Scientist: The target is host attachment protein from Alphaproteobacteria: MKIKSGMWIVVADGARGLVLVNEGNALEPALKVVRVYEQDNPKTSEQGRDRPPRSFQSFSDSRSAIATADLHQRAEDRFVEQIVADLAKDSEAGAFDDLVVVAPPVALGEMRKAANGALSKKIVATLDKDLTSHTIPDITAAVAKALEG

The starting antibody Fv, numbered sequentially along each chain, is: VH: EVQLVQSGAEVKKPGASVKVSCKASGYLSTLSIMHWVRQAPGQGLEWIGGILVLSSNTKYRQKFQGRVTMTADTSTSTVYMELSSLRSEDTAVYYCARDLFYYPDGPVVNGMDVWGQGTLVTVSS VL: DVQVTQSPSSLSASVGDRVTITCRSSQSLIDDDGYNELSWYLHKPGKAPQLLIYEASNRASGVPDRFSGSGSGTDFTLTISSLQPEDFATYYCMQIDELPFTFGQGTKVEIK

Here is the predicted structure of the unmutated complex.
């Protein structure tokens, strides 16, 4: 399988997302940006706090402190869920027939859980890598290789 | 960098309600607390309340309890504050402000580091 | 409610002056992890407030190094080492240790 004209590719992790469309053809792909997602996702510093700051604890319903890593992971899950929800709307609007999903294993798992049945049927391939910081040519090459293999 | 853009100025009569929106320029992290702060003419800053986006949990200053409702819509990266039963003393500039406890690759920040431009609400008979 | 009180209410100063503003809390603002939950903000007419200092002494990103914060527990100070023309504004301290979060009454700094 090749990167067909009009195929959509989503490249995401817990902090960044890039939605691409091939405006070229299968022989000469030309991936163009449809949308970009980015969040200021807090993470624990090397020698930072074990618990959220006091202001965040004041808004917590938990009886025990929530570890900063758990909050970070929950925020990442919500981020990729939103990307998938938006892609489901694009799918219903007929924006694409084929989707490739590129994300590291945890994010990919969360994205698969969030996809409804209609969107899931359009996912023609997945690649469990974090390519969010890669160039468009590198992403094109990685997806093309994954689709052939 | 997140920017916060608020809805435009409002003129209301006593007893009415106002709903002010605060839209983030990109994805609003769910680890944000969105605070609302107002300044009446000739007065200092007053904290109204806030909402933790992740859980939608809200906390309000007691004097606003029962008249204020804060909500978040993560699909549009927008937070709302609705204030009902307006009085003339509610005339103020209303600000939204983001409180996010960590930044990637930076020191921990604990405070309202990004503010909306403010929304003037005028309540007059 | 935790009361935070600023002093002075207003002051006039010249460009180049050292300015100090104090903030006193009705109770200690040291949280369970040892952080002082006191912030300083700058507010100019027609503009949104700007975070200057968080956790008593940490300068926010992009804030010039002429601004510094000090103090712990109940007594805090904001210092401007060399006042610039753009520093005329009202300055507020704010505690975020206990609900409801509270601002000081403000200190208006006017340039002579």
């Amino acid at each position: 399988m090749k990167i067909k004209s009009g195929m959509w590719i989503v490249v995401a992790d817990g902090a960044r997302g890039l939605v691409l469309v091939n405006e070229g053809n299968a022989l000469e792909p030309a991936l163009k940006v449809v949308r970009v997602y980015e969040q200021d996702n807090p993470k624990t510093s090397e020698q930072g706090r074990d618990r959220p700051p006091r202001s965040f604890q004041s808004f917590s319903d938990s009886r025990s402190a929530i570890a900063t890593a758990d909050l970070h992971q929950r925020a990442e899950d919500r981020f990729v869920e939103q990307i998938v929800a938006d892609l489901a709307k694009d799918s219903e609007a007929g924006a694409f027939d084929d989707l490739v999903v590129v994300a590291p294993p945890v994010a990919l798992g969360e994205m698969r859980k969030a996809a409804n049945g209609a969107l899931s049927k359009k996912i023609v391939a997945t690649l469990d890598k974090d390519l969010t910081s890669h160039t468009i040519p590198d992403i094109t090459a990685a997806v093309a290789k994954a689709l052939e293999g | 960098e997140v920017q916060l853009v608020q809805s435009g100025a409002e003129v209301k009569k006593p007893g009415a309600s106002v709903k002010v929106s605060c839209k983030a320029s990109g994805y609003l992290s769910t680890l944000s607390i969105m605070h609302w702060v107002r300044q009446a003419p000739g007065q200092g800053l007053e904290w109204i309340g806030g909402i933790l986006v992740l859980s939608s949990n809200t906390k309000y200053r007691q004097k606003f309890q029962g008249r204020v409702t804060m909500t978040a819509d993560t699909s549009t990266s927008t937070v709302y504050m609705e204030l009902s039963s307006l009085r003339s003393e509610d005339t103020a500039v209303y600000y939204c402000a983001r409180d996010l406890f960590y930044y990637p690759d930076g020191p921990v920040v604990n405070g309202m580091d990004v503010w909306g431009q403010g929304t003037l609400v005028t309540v007059s008979s | 409610d935790v009361q935070v009180t600023q002093s002075p209410s207003s002051l006039s100063a010249s460009v180049g002056d050292r300015v100090t503003i104090t903030c006193r809390s009705s109770q200690s603002l040291i949280d369970d992890d040892g952080y002082n939950e006191l912030s300083w903000y700058l507010h100019k007419p027609g503009k949104a407030p700007q975070l200057l200092i968080y956790e008593a002494s940490n300068r926010a990103s992009g804030v010039p190094d002429r601004f510094s914060g000090s103090g712990s527990g109940t007594d805090f100070t904001l210092t401007i080492s060399s006042l610039q023309p753009e520093d005329f504004a009202t300055y507020y301290c704010m505690q975020i240790d206990e609900l409801p979060f509270t601002f000081g009454q403000g200190t208006k700094v006017e340039i002579k």

Colleague: Every structure and outcome here is predicted, and none is measured.

Scientist: What does heavy-chain L31→N do?

Colleague: The modelled interaction gets weaker. In CDR-H1, the leucine rests against target helix residues L71 and A75, while the asparagine variant has no reliable pose. A polar amide probably suits that nonpolar patch poorly. The starting design remains the incumbent.

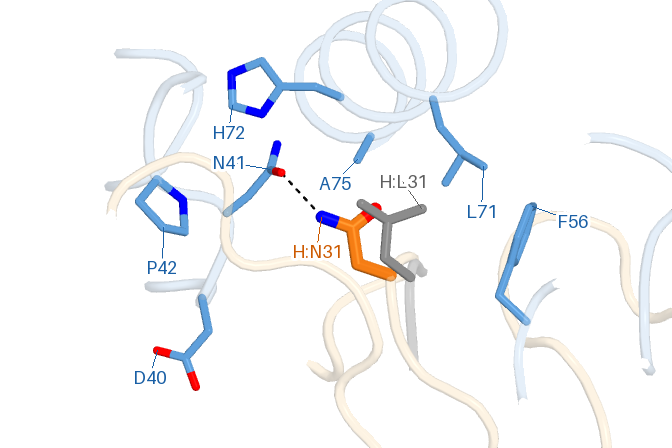
Heavy-chain L31→N, with the old side chain gray, the new one orange, and target residues including L71 and A75 blue. Here and below, any dashes link polar atoms that lie close in one sampled model; the discussion ignores those that don't recur across predictions.

Scientist: And heavy-chain L100→I, in CDR-H3?

Colleague: It scores about level with the incumbent, so leucine stays. Leucine packs against target D40, which isoleucine only grazes. Elsewhere, heavy-chain S29 and P107 gain contacts while heavy-chain Y102 leaves target T68, with no clear net effect.

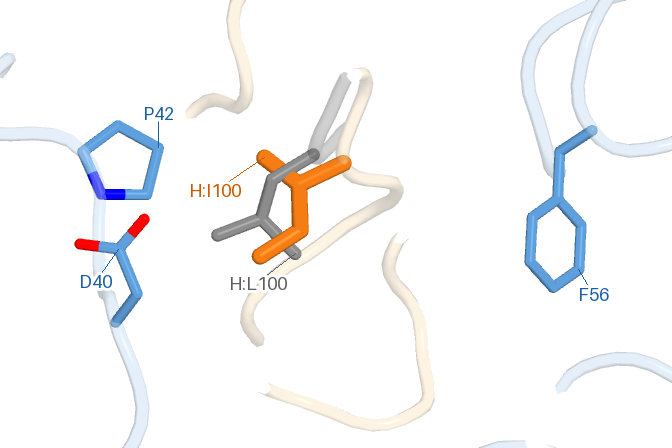
Heavy-chain L100→I beside target D40, P42 and F56.

Scientist: What about heavy-chain R98→N?

Colleague: It scores below the incumbent and is dropped. This CDR-H3 arginine forms a salt bridge with target D40. The variant cannot be placed confidently, but a shorter, neutral side chain would forfeit that charge pairing.

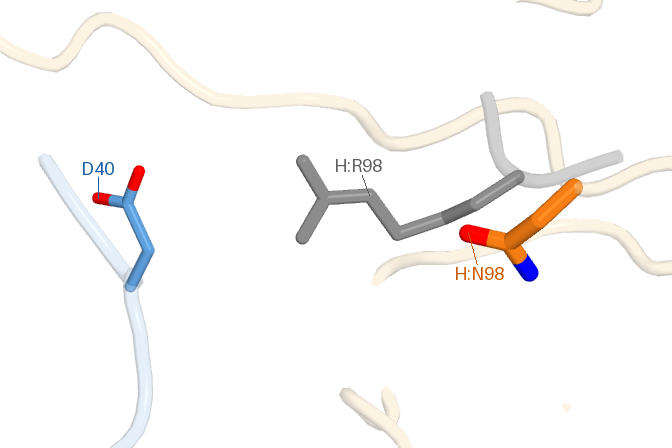
Heavy-chain R98→N with target D40.

Scientist: How does heavy-chain G50→Y + N57→W fare?

Colleague: The modelled interaction gets much weaker, and the incumbent stands. In CDR-H2, heavy-chain G50 just reaches target F59, and heavy-chain N57 hydrogen-bonds to that residue's backbone. Two bulky rings may crowd the site, but the pose is uncertain and neither replacement can be blamed alone.

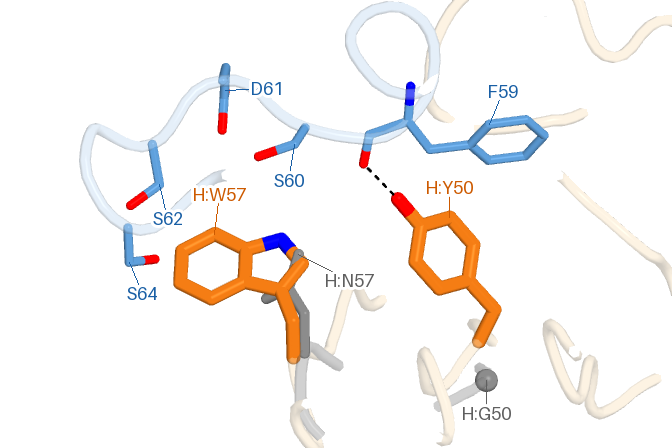
Heavy-chain G50→Y + N57→W near target F59, S60 and D61.

Scientist: What happens with heavy-chain D99→N?

Colleague: The modelled interaction gets stronger, making this the new incumbent. The CDR-H3 aspartate hydrogen-bonds to target S55, whereas asparagine holds no steady contact. The pose shifts: heavy-chain S29 gains a hydrogen bond to target Q39, and heavy-chain L31 and V108 meet target F56 and P53, respectively. Heavy-chain I33 leaves target S55, and some light-chain contacts with target R54 disappear. Removing the charge may help indirectly, by letting the loops settle differently.

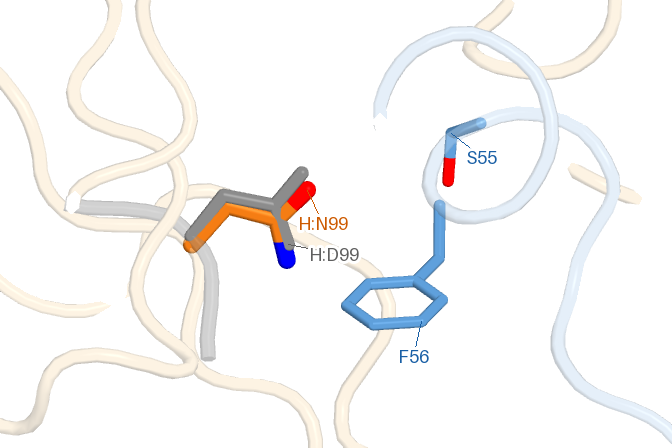
Heavy-chain D99→N beside target S55 and F56.

Scientist: On that background, what about heavy-chain G50→F + S55→I?

Colleague: The pair scores far below the incumbent and is discarded. Both original CDR-H2 residues lightly touch target F59, and the variant has no dependable pose. A ring replacing glycine again suggests crowding, although exchanging a small polar serine for isoleucine could also matter.

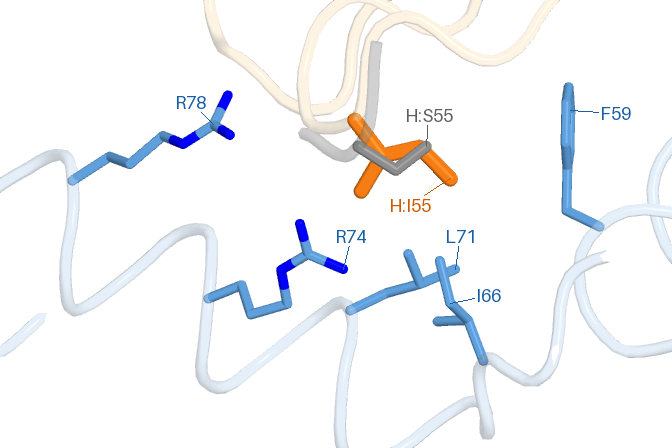
Heavy-chain S55→I with target F59, L71, R74 and R78.

Scientist: And heavy-chain F101→L?

Colleague: The modelled interaction gets weaker, so phenylalanine stays. Either residue at this CDR-H3 position lies against target P53 and F56, though the variant loses the hydrogen bond from heavy-chain S29 to target Q39. A flat aromatic face may fit those two target rings better than leucine does.

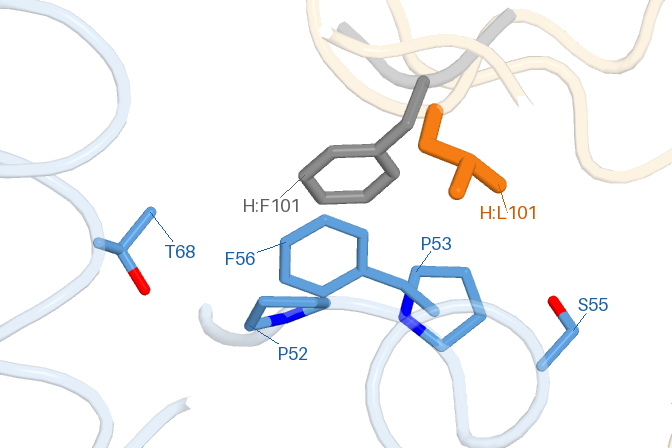
Heavy-chain F101→L near target P53 and F56.

Scientist: What comes of heavy-chain Y102→G + Y103→D?

Colleague: It scores far below the incumbent, which is retained. In CDR-H3, heavy-chain Y102 has no persistent contact and Y103 only brushes target H72, so direct contacts explain little. The variant's placement is uncertain. Glycine might loosen the loop, or the added charge might be unwelcome.

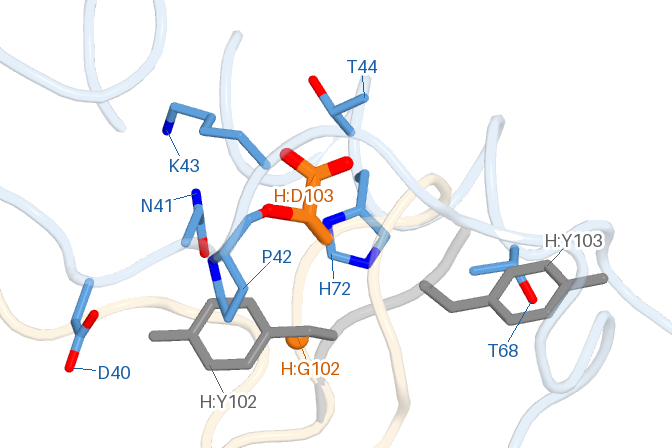
Heavy-chain Y102→G + Y103→D with target D40, N41 and H72.

Scientist: How about heavy-chain L100→G + light-chain F101→T?

Colleague: This trial scores below the incumbent and is set aside. Heavy-chain position 100 trades a faint touch on target D40 for one on P42. In CDR-L3, phenylalanine packs against target S55 and F59, and threonine keeps neither contact. Some heavy-chain packing against target P53 and F56 also goes, while light-chain D33 gains a hydrogen bond to target D50 but approaches its like charge. Lost packing plausibly contributes, though the replacements are not separated.

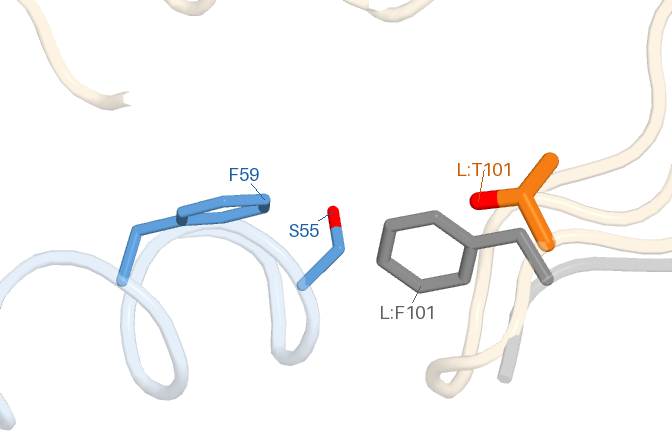
Light-chain F101→T beside target S55 and F59.

Scientist: What does heavy-chain Y27→M + D105→V give?

Colleague: A much weaker modelled interaction, so neither is kept. The CDR-H1 tyrosine lies against target Q39, F79 and Q82, while the CDR-H3 aspartate has no stable partner. Losing the broad ring is a plausible cause, but a double replacement without a trustworthy pose cannot establish that.

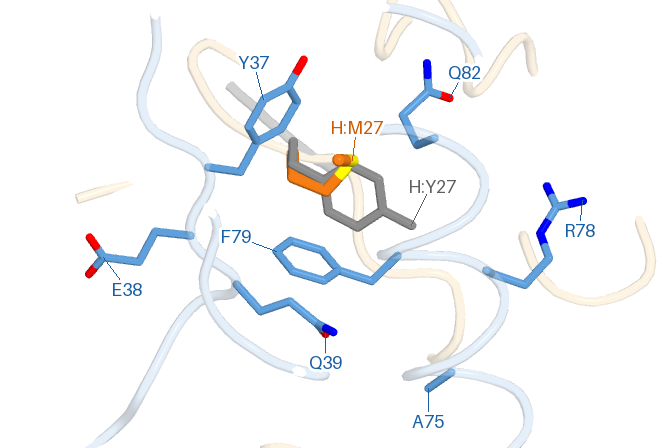
Heavy-chain Y27→M near target Q39, F79 and Q82.

Scientist: And heavy-chain L31→N + Y103→D?

Colleague: Together they score far below the incumbent and are dropped. The leucine now contacts target F56, L71, H72 and A75, and the tyrosine skims target H72. No convincing pose emerges for the variant. Heavy-chain L31→N is unfavorable alone in the starting design, so lost nonpolar packing probably explains part of this.

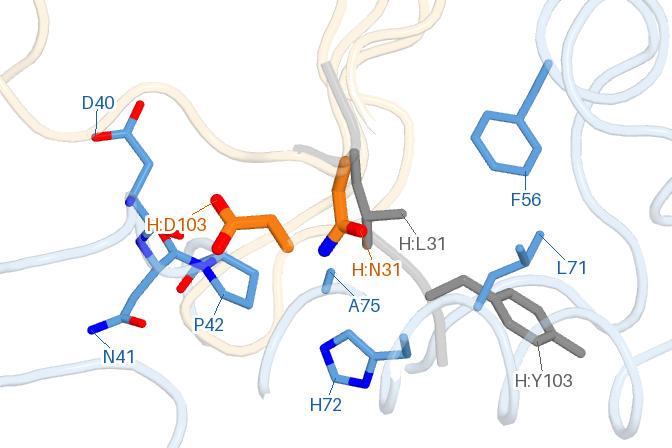
Heavy-chain L31→N + Y103→D, laid onto the earlier design's pose, with target F56, L71, H72 and A75.

Scientist: What about light-chain I30→L?

Colleague: The modelled interaction is essentially unchanged, and the incumbent stays. The CDR-L1 isoleucine hydrogen-bonds through its backbone to target R54, while leucine makes no lasting contact. That bond seems to contribute little.

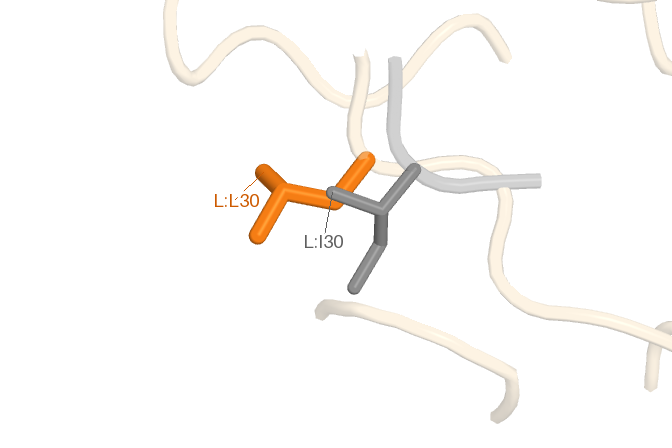
Light-chain I30→L, with no target residue close enough to draw.

Scientist: How does heavy-chain L100→N + light-chain A60→L do?

Colleague: It scores far above the incumbent and takes its place. Where leucine only grazes target D40, asparagine hydrogen-bonds to the backbone of target Q39 and to target N41, also packing against the latter. In CDR-L2, alanine has no steady contact and the new leucine just reaches target T44. Heavy-chain R98 exchanges its salt bridge with target D40 for a hydrogen bond to N41, and heavy-chain Y102 gains packing against target A15, while heavy-chain L54 and V108 lose contacts. An amide can both donate and accept hydrogen bonds, which may suit this polar target loop, but neither replacement is tested alone.

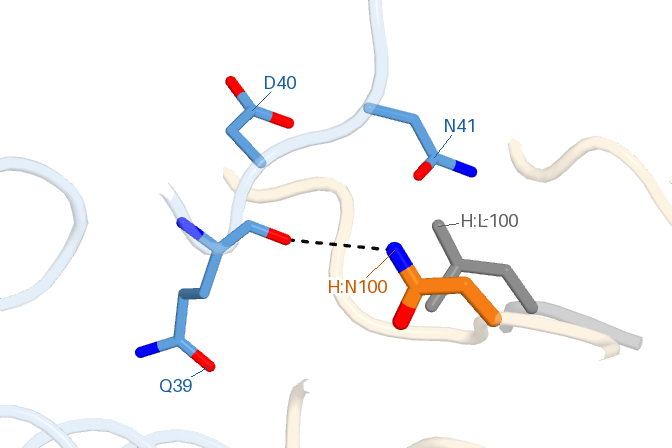
Heavy-chain L100→N with target Q39, D40 and N41.

Scientist: From there, what does heavy-chain G50→Y + Y102→R do?

Colleague: The modelled interaction gets far weaker, leaving the incumbent in place. Heavy-chain Y102 now nestles among target A15, Q39, D40, H72 and E76, hydrogen-bonding to E76, while heavy-chain G50 still brushes target F59. The variant lacks a reliable pose. Arginine may fail to reproduce the ring's fit despite the nearby acids, and tyrosine at position 50 may again cause crowding.

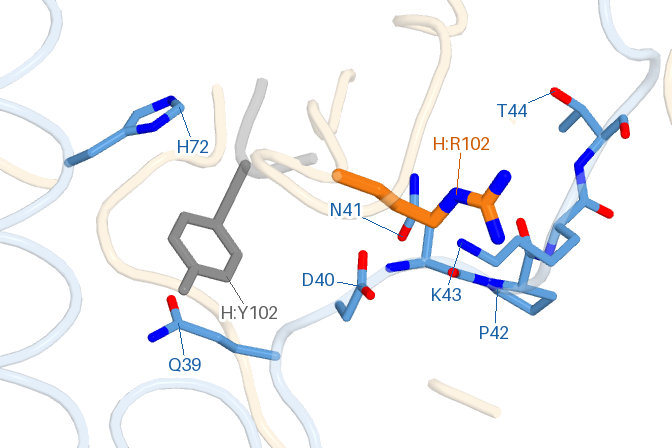
Heavy-chain Y102→R, laid onto the earlier design's pose, near target Q39, D40 and H72.

Scientist: And heavy-chain T30→Y + D105→T?

Colleague: It scores far below the incumbent and is not adopted. In CDR-H1, tyrosine keeps threonine's contact with target R78 and adds A75. The new threonine at heavy-chain 105 removes a like-charge approach to target D40 and has no steady partner. Elsewhere, light-chain E55 gains a salt bridge with target R49, while some packing against target T44 and G48 is lost. Much of this looks favorable, so the contacts do not explain so large a drop.

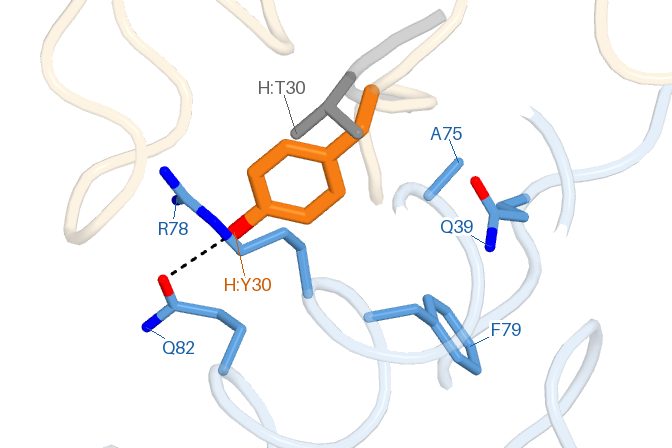
Heavy-chain T30→Y beside target A75 and R78.

Scientist: Which design is best overall?

Colleague: The one carrying heavy-chain D99→N + L100→N + light-chain A60→L. Its modelled interaction is far stronger than the starting design's, with moderate confidence in the interface. Its sequence is: VH: EVQLVQSGAEVKKPGASVKVSCKASGYLSTLSIMHWVRQAPGQGLEWIGGILVLSSNTKYRQKFQGRVTMTADTSTSTVYMELSSLRSEDTAVYYCARNNFYYPDGPVVNGMDVWGQGTLVTVSS VL: DVQVTQSPSSLSASVGDRVTITCRSSQSLIDDDGYNELSWYLHKPGKAPQLLIYEASNRLSGVPDRFSGSGSGTDFTLTISSLQPEDFATYYCMQIDELPFTFGQGTKVEIK

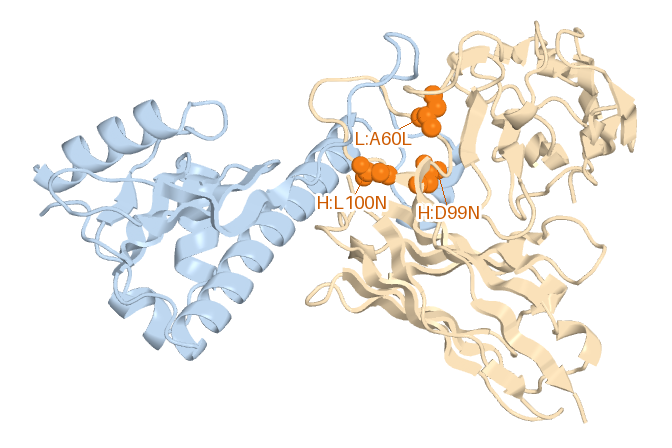
The whole final complex, with the target pale blue, the binder pale orange, and side chains that differ from the start as orange spheres.

Scientist: So what does this target want from a binder?

Colleague: The predictions favor nonpolar and aromatic packing on its helices: heavy-chain L31 against target L71 and A75, and heavy-chain F101 against target F56 and nearby P53. Paired trials suggest, less directly, keeping rings at heavy-chain Y27 and Y102 and light-chain F101.

Along the target loop from Q39 to N41, they favor hydrogen-bonding partners, supplied by heavy-chain R98 and N100, the latter tested only alongside light-chain L60. Neutral asparagine is preferred to aspartate at heavy-chain 99. Acidic light-chain D31, D33, E37 and D97 meet the target's R49, R51 and R54, although no trial replaces them.

The predictions argue against asparagine at heavy-chain 31 or 98 and leucine at heavy-chain 101. Heavy-chain 50, beside target F59, is probably best kept small, since every pair placing a ring there scores far below its incumbent.